A histidine sits at the center of a patch of β-strands on the target, a bacterial DUF2218 domain-containing protein, with valines, glutamates and an arginine nearby. The binder is a nanobody modelled against this patch. All structures and outcomes here come from computation, and none has been checked by experiment.

Target: MPTSTAAVATDRGGRYIKQLCSHFSKKAESVYDESSGHTVFEFGEARMTATDTELRLEVSAADEPLLGRVEYVVADHLERFAARDGLTVEWRRDT

Starting nanobody: QVQLQESGGGLVQPGGSLRLSCAASGTSNTFRLAGWYRQAPGKERELVASITLSGSTFYAESVEGRFTISRDNVKNTLYLQMNSLKPEDTAMYYCRDARDGSWGQGTQVTVSS

Co-folded model of the target and the binder:
């Protein structure tokens, strides 16, 4: 199953997990707490873990076009929620 | 609409094992995304593990390698196998479907030091 990962330097990772999962629950299903989250979309899924210094993201999908869609949806929303912090998400795919 | 009932908790020594069960009743196979949470006294509930209908899993770092979440779609049951238990795992354990807004009574796990 194609996967992609990102590690985003932030001390607000838990806040962003709650924002992402709460927002995604409108059209997807999420389970989450203060430091972790797992979201299932029709087109793939995302796993999120926060430490004091880092938000770790792992996304996966059935094929690479769908993986790109999950990457875009997650990164776009995070970057909008974190606009004042200037965060960008750089994905690394398994090869 | 779905009723969830946790069981399998108990008192164990450090290094011991327990298997928690979560039986679902209601209209259908509703564990599309489901998980186990735990809450120790004075702490907030934390997500311990989750599993999708397709079998994809997530684990909190504090339990990865020691706990295994699984499901039986015929019995509509969710399990948590807990190995190498530590006193820090002492908590009330709850299962939950991602769509369910309510919490059950849970099952107590106590690991004596």
């Amino acid at each position: 199953m194609p996967t992609s990962t990102a590690a985003v330097a932030t001390d607000r990772g838990g806040r962003y997990i709650k924002q992402l999962c709460s927002h995604f629950s409108k059209k997807a299903e999420s389970v989450y707490d203060e430091s972790s989250g797992h979201t299932v979309f029709e087109f793939g899924e995302a796993r999120m873990t926060a430490t004091d210094t880092e938000l770790r993201l792992e996304v996966s999908a059935a094929d690479e076009p769908l993986l790109g869609r999950v990457e875009y949806v997650v990164a776009d929303h995070l970057e909008r929620f974190a606009a004042r912090d200037g965060l960008t998400v750089e994905w690394r795919r398994d090869t | 609409q779905v009723q969830l009932q946790e069981s399998g908790g108990g008192l164990v020594q450090p290094g011991g094992s327990l298997r928690l069960s979560c039986a679902a009743s209601g209209t259908s196979n509703t564990f599309r995304l489901a998980g186990w949470y735990r809450q120790a006294p004075g702490k907030e509930r934390e997500l311990v593990a989750s599993i999708t209908l397709s079998g994809s899993t997530f684990y909190a770092e504090s339990v990865e390698g020691r706990f295994t979440i699984s499901r039986d779609n015929v019995k509509n049951t969710l399990y948590l196998q807990m190995n190498s238990l530590k006193p820090e795992d002492t908590a009330m354990y709850y299962c939950r479907d991602a769509r369910d807004g309510s919490w059950g009574q849970g099952t107590q796990v106590t690991v004596s030091s």

Numbering is sequential along each chain, not by an antibody scheme. Residues belong to the binder unless marked as the target's. Each variant is made from the incumbent, the best design so far, and compared with it.

## Variant 1: S50L, F58I

In CDR2, S50 hydrogen-bonds to the central histidine, target H38, while F58 rests against target S36, H38 and R47. Mutating both is predicted to diminish binding sharply. No reliable pose emerges; losing the serine's hydrogen bond is one possible cause.

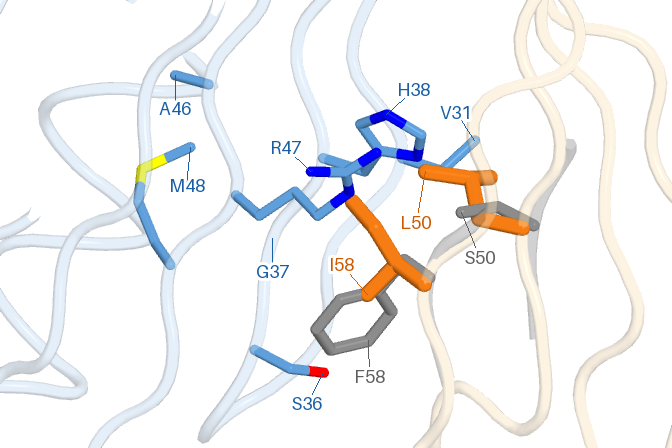
S50L and F58I on the earlier pose near target H38 and R47, with old side chains gray, new ones orange and target residues blue. In every panel, a dashed line is a polar contact in that particular model; the description keeps to bonds found in a majority of the models.

## Variant 2: F58L

Leucine replaces the aromatic ring lying on target S36, H38 and R47. Predicted affinity rises, making this the incumbent. L58 keeps those partners, T52 reaches target H38, and T52 and S54 gain hydrogen bonds to target E45. The smaller side chain may let CDR2 settle closer.

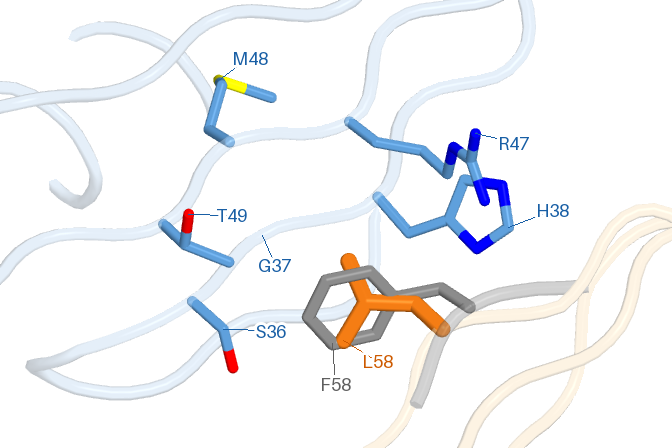
F58L beside target S36, H38 and R47.

## Variant 3: L33F, S56G

L33 in CDR1 nestles among target E29, S30, V31, H38 and V40, and S56 in CDR2 hydrogen-bonds to target E45. The variant scores far below the incumbent and cannot be placed with confidence. Phenylalanine may crowd the site, while glycine lacks serine's hydroxyl.

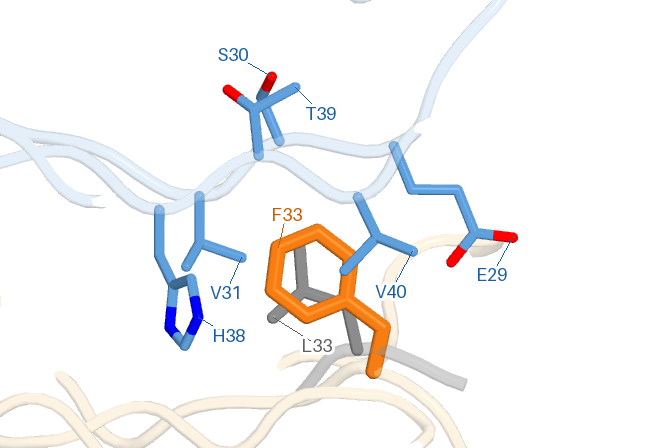
L33F on the earlier pose near target V31, H38 and V40.

## Variant 4: N29S, R32G

In CDR1, N29 has no stable contact, whereas R32 forms a salt bridge with target E29. The variant is predicted to bind more tightly, and both mutations are kept. G32 only grazes target E29, but the L33 backbone now hydrogen-bonds to it, and the like-charged D97 is no longer close. These changes may outweigh losing the salt bridge and the bonds from T52 and S54 to target E45.

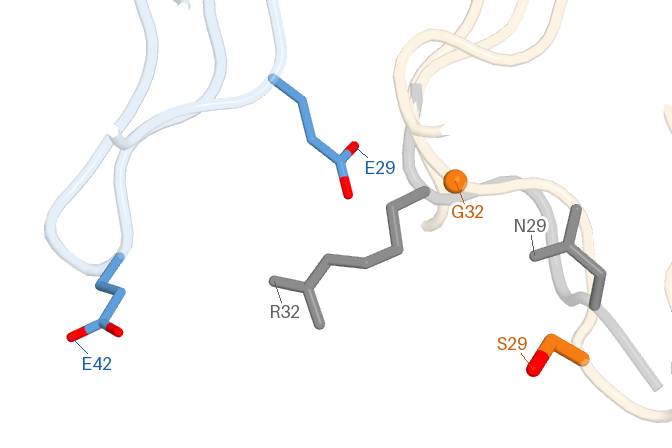
N29S and R32G with target E29 and E42.

## Variant 5: S54L, L58F

S54 now lacks a steady partner, and L58 lies against target H38 and R47. Predicted affinity is essentially unchanged, so the incumbent stays. L54 remains unengaged, F58 adds target S36 and E44 meets target E34, but T52 leaves target H38. The gains and loss may cancel.

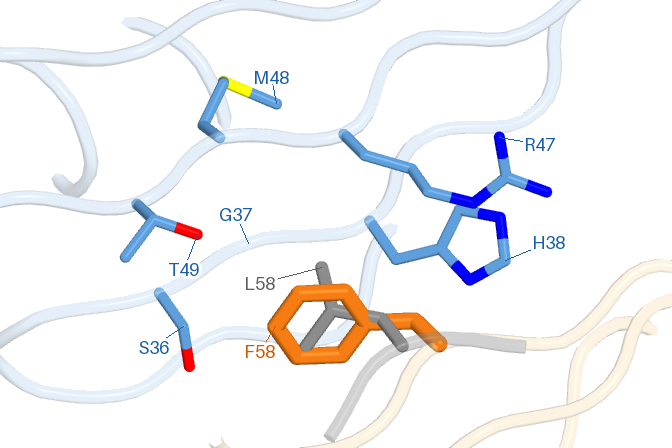
L58F beside target S36, H38 and R47.

## Variant 6: T30S

This mutation removes a methyl group from a CDR1 residue with no lasting target contact. The variant is expected to be a weaker binder. S30 is likewise unengaged, but the pose shifts and T52 loses target H38, suggesting an indirect effect through loop shape.

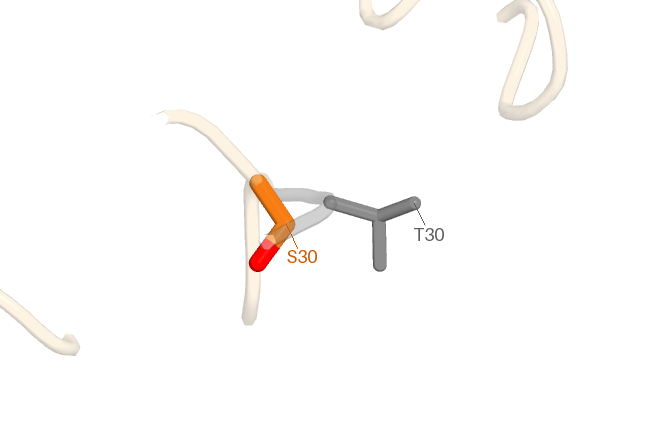
T30S, with the old binder overlaid on the new pose and no target residue near enough to draw.

## Variant 7: S56Y, R99H

S56 bonds to target E45, and R99 in CDR3 leans on target E29 through a salt bridge. Predicted affinity falls steeply. The nanobody docks differently, with Y56 on target V31 and D33 and H99 on target T49, perhaps because both glutamate anchors are gone.

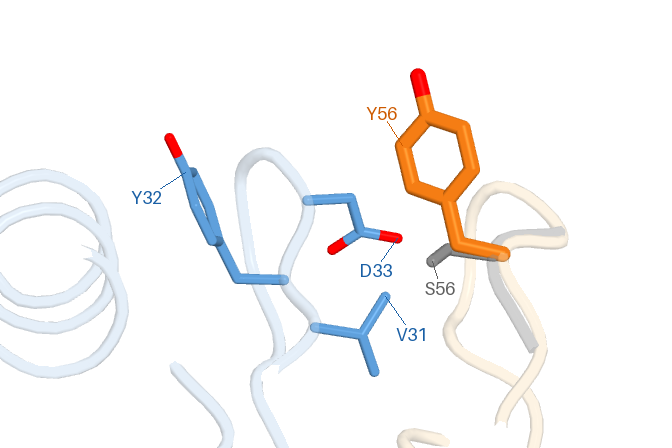
S56Y near target V31, Y32 and D33, with the old binder overlaid on the new pose.

## Variant 8: L58M, A98K

L58 touches target H38 and R47, and A98 in CDR3 sits against target E29. The pair is predicted to diminish binding greatly, leaving no dependable pose. Although lysine complements glutamate in charge, it may not fit in alanine's space; methionine could also contribute.

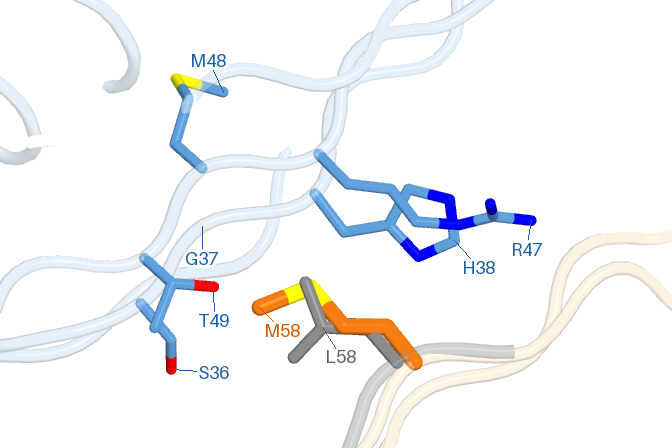
L58M beside target H38 and R47.

## Variant 9: S56R, A98H

Larger side chains replace S56, bonded to target E45, and A98, next to target E29. This variant is predicted to bind far more weakly. In a different pose, R56 bonds to the target Y32 backbone and H98 engages target R47, R56 and E58. The original arrangement may lack room for the added bulk.

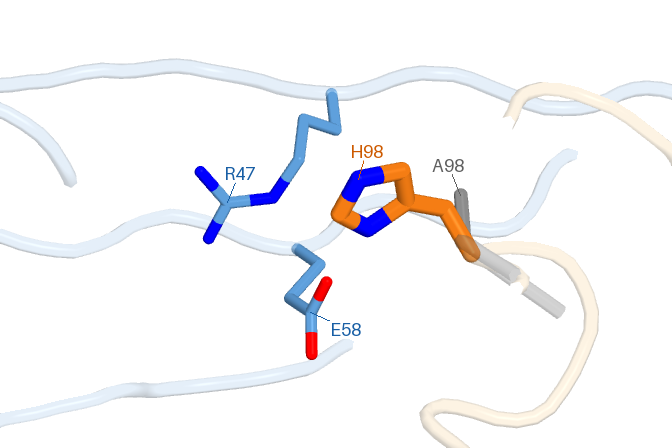
A98H near target R47 and E58, with the old binder overlaid on the new pose.

## Variant 10: S56V

S56, the hydrogen-bond partner of target E45, is mutated alone. The result scores below the incumbent. The pose changes, placing V56 against target V31. Valine's side chain cannot hydrogen-bond, which suggests that the serine hydroxyl helps position CDR2.

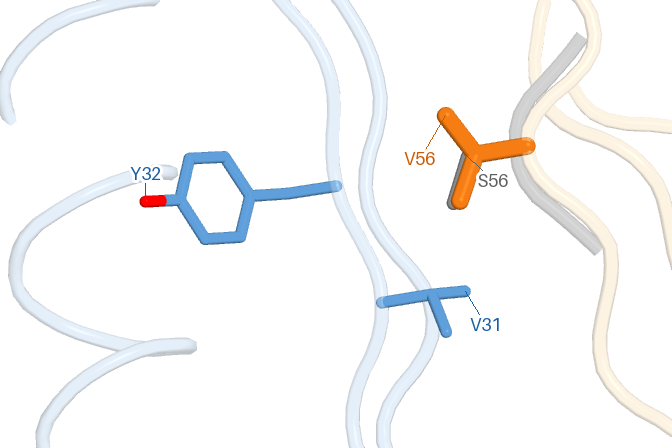
S56V near target V31 and Y32, with the old binder overlaid on the new pose.

## Variant 11: L53R, S54G

Neither L53 nor S54 in CDR2 contacts the target consistently. Together the mutations are predicted to boost binding, and they pass into the incumbent. Neither new residue finds a steady partner, and R99 loses its salt bridge to target E29, so the contacts do not explain the gain.

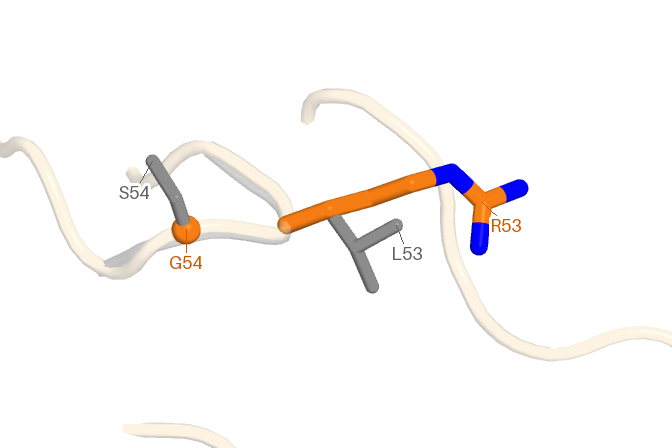
L53R and S54G, with no target residue near enough to draw.

## Variant 12: L33T, S56H

L33 spans target E29, S30, V31, H38 and V40, while S56 bonds to target E45. A much weaker binder is expected. T33 adds a hydrogen bond to target E29 but loses target S30, H38 and V40. H56 still bonds to target E45 and also touches target M1. Lost hydrophobic packing is a plausible cause, though the mutations are not separated.

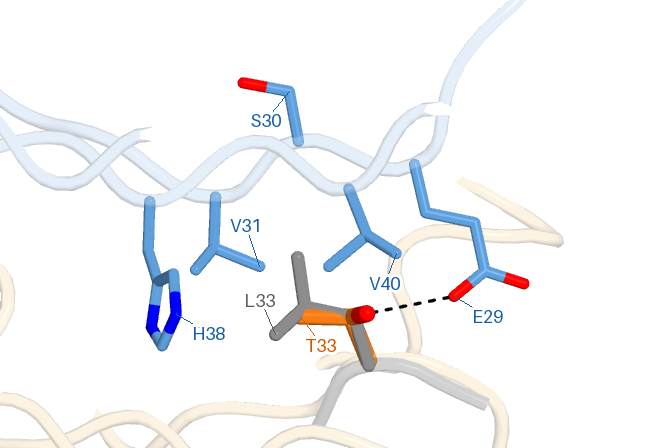
L33T among target E29, V31, H38 and V40.

## Variant 13: S50Q, T57Q

S50 touches and hydrogen-bonds to target H38, and the T57 backbone bonds to target R47. With glutamine at both positions, predicted affinity falls sharply. No trustworthy pose is found, possibly because glutamine is too long for the space beside the histidine.

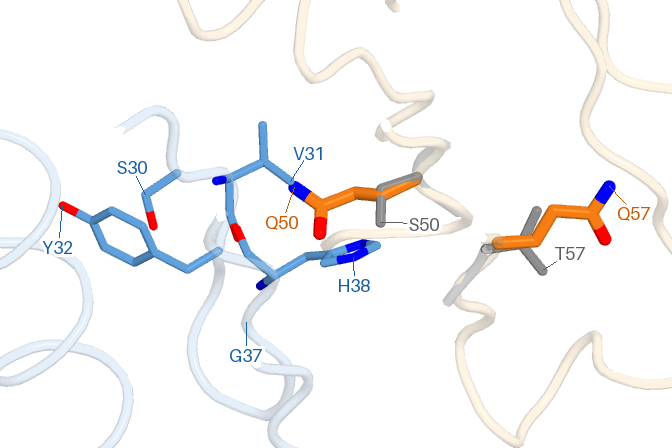
S50Q and T57Q on the earlier pose near target V31 and H38.

## Variant 14: T52S, L58N

T52 rests on target H38 and V40, and L58 on target H38 and R47. The variant scores far below the incumbent. S52 bonds to target E45, and N58 bonds to the target G37 backbone while still touching target R47. Both leave the histidine, and the new polar contacts apparently cannot replace that packing.

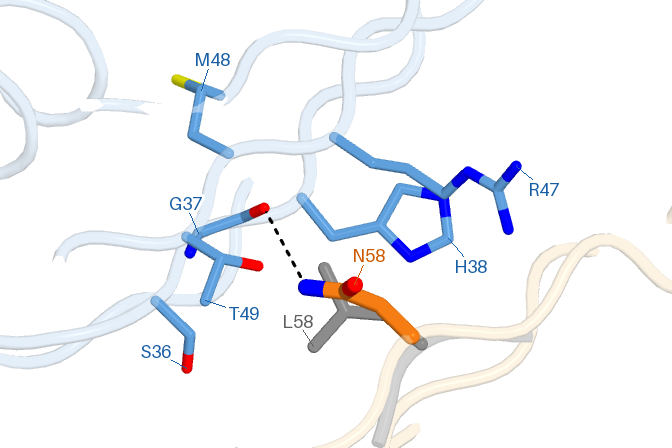
L58N beside target G37, H38 and R47.

## Variant 15: G32A, S50E

G32 just brushes target E29, and S50 bonds to target H38. The variant is predicted to bind much more weakly, and its placement is uncertain. Glutamate may bring excess size and negative charge to an already acidic face, though alanine's share is unknown.

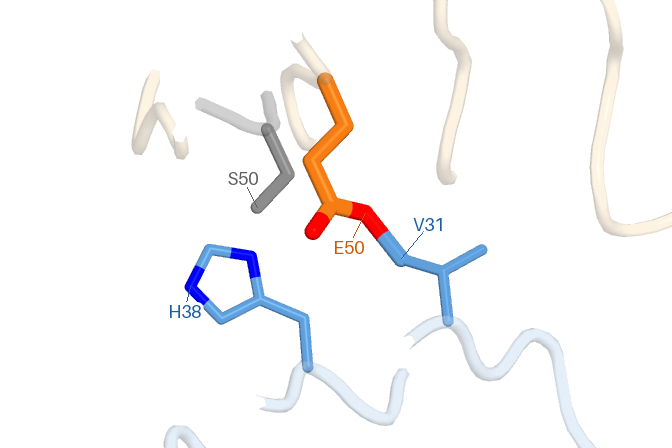
S50E beside target V31 and H38.

## Variant 16: D100T, G101K

D100 and G101 in CDR3 have no persistent target contacts. Predicted affinity rises, and both mutations are retained. T100 stays free, K101 lightly touches target S25, and framework Y37 gains packing against target V31. A more positive loop may suit the acidic surface.

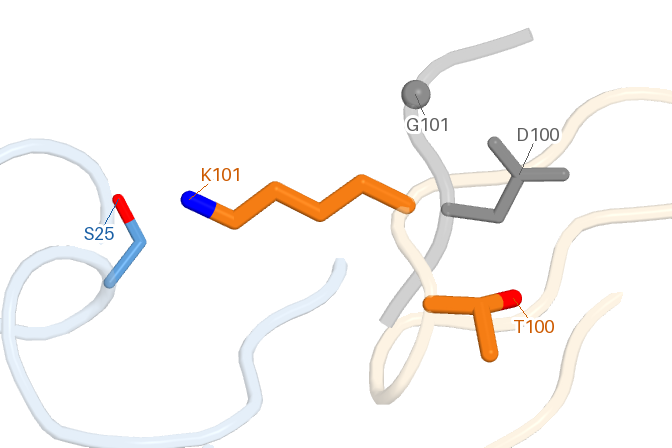
D100T and G101K with target S25.

## The resulting design

The best design overall is variant 16, which carries N29S, R32G, L53R, S54G, F58L, D100T and G101K. It scores far above the starting nanobody and has a confidently modelled interface, in which R53 forms a salt bridge with target E29.

Final nanobody: QVQLQESGGGLVQPGGSLRLSCAASGTSSTFGLAGWYRQAPGKERELVASITRGGSTLYAESVEGRFTISRDNVKNTLYLQMNSLKPEDTAMYYCRDARTKSWGQGTQVTVSS

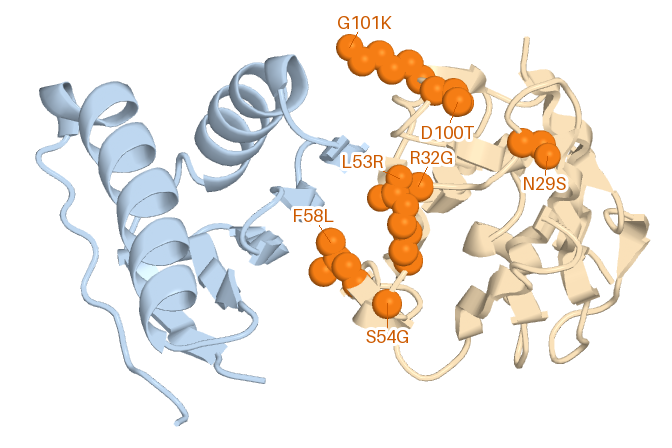
The final complex, with the target pale blue, the binder pale orange and side chains that differ from the start as orange spheres.

The predictions favor compact side chains around target H38: leucine at 33, which also covers target V31 and V40, a hydrogen-bonding serine at 50, threonine at 52 and leucine at 58, where phenylalanine is tolerated. Serine at 56 holds target E45, the T57 backbone holds target R47, and framework Y37 and L47 lie along target V31 to D33. Near target E29, the favored design has small residues at 32 and 98, and it adds positive charge at the interface margins, at 53 and 101.

The predictions disfavor enlarging 50 or 98, replacing S56, putting an aromatic ring at 33, or trading the leucines for polar residues, although most of that evidence comes from paired mutations. They also favor keeping T30, even though it makes no steady contact with the target.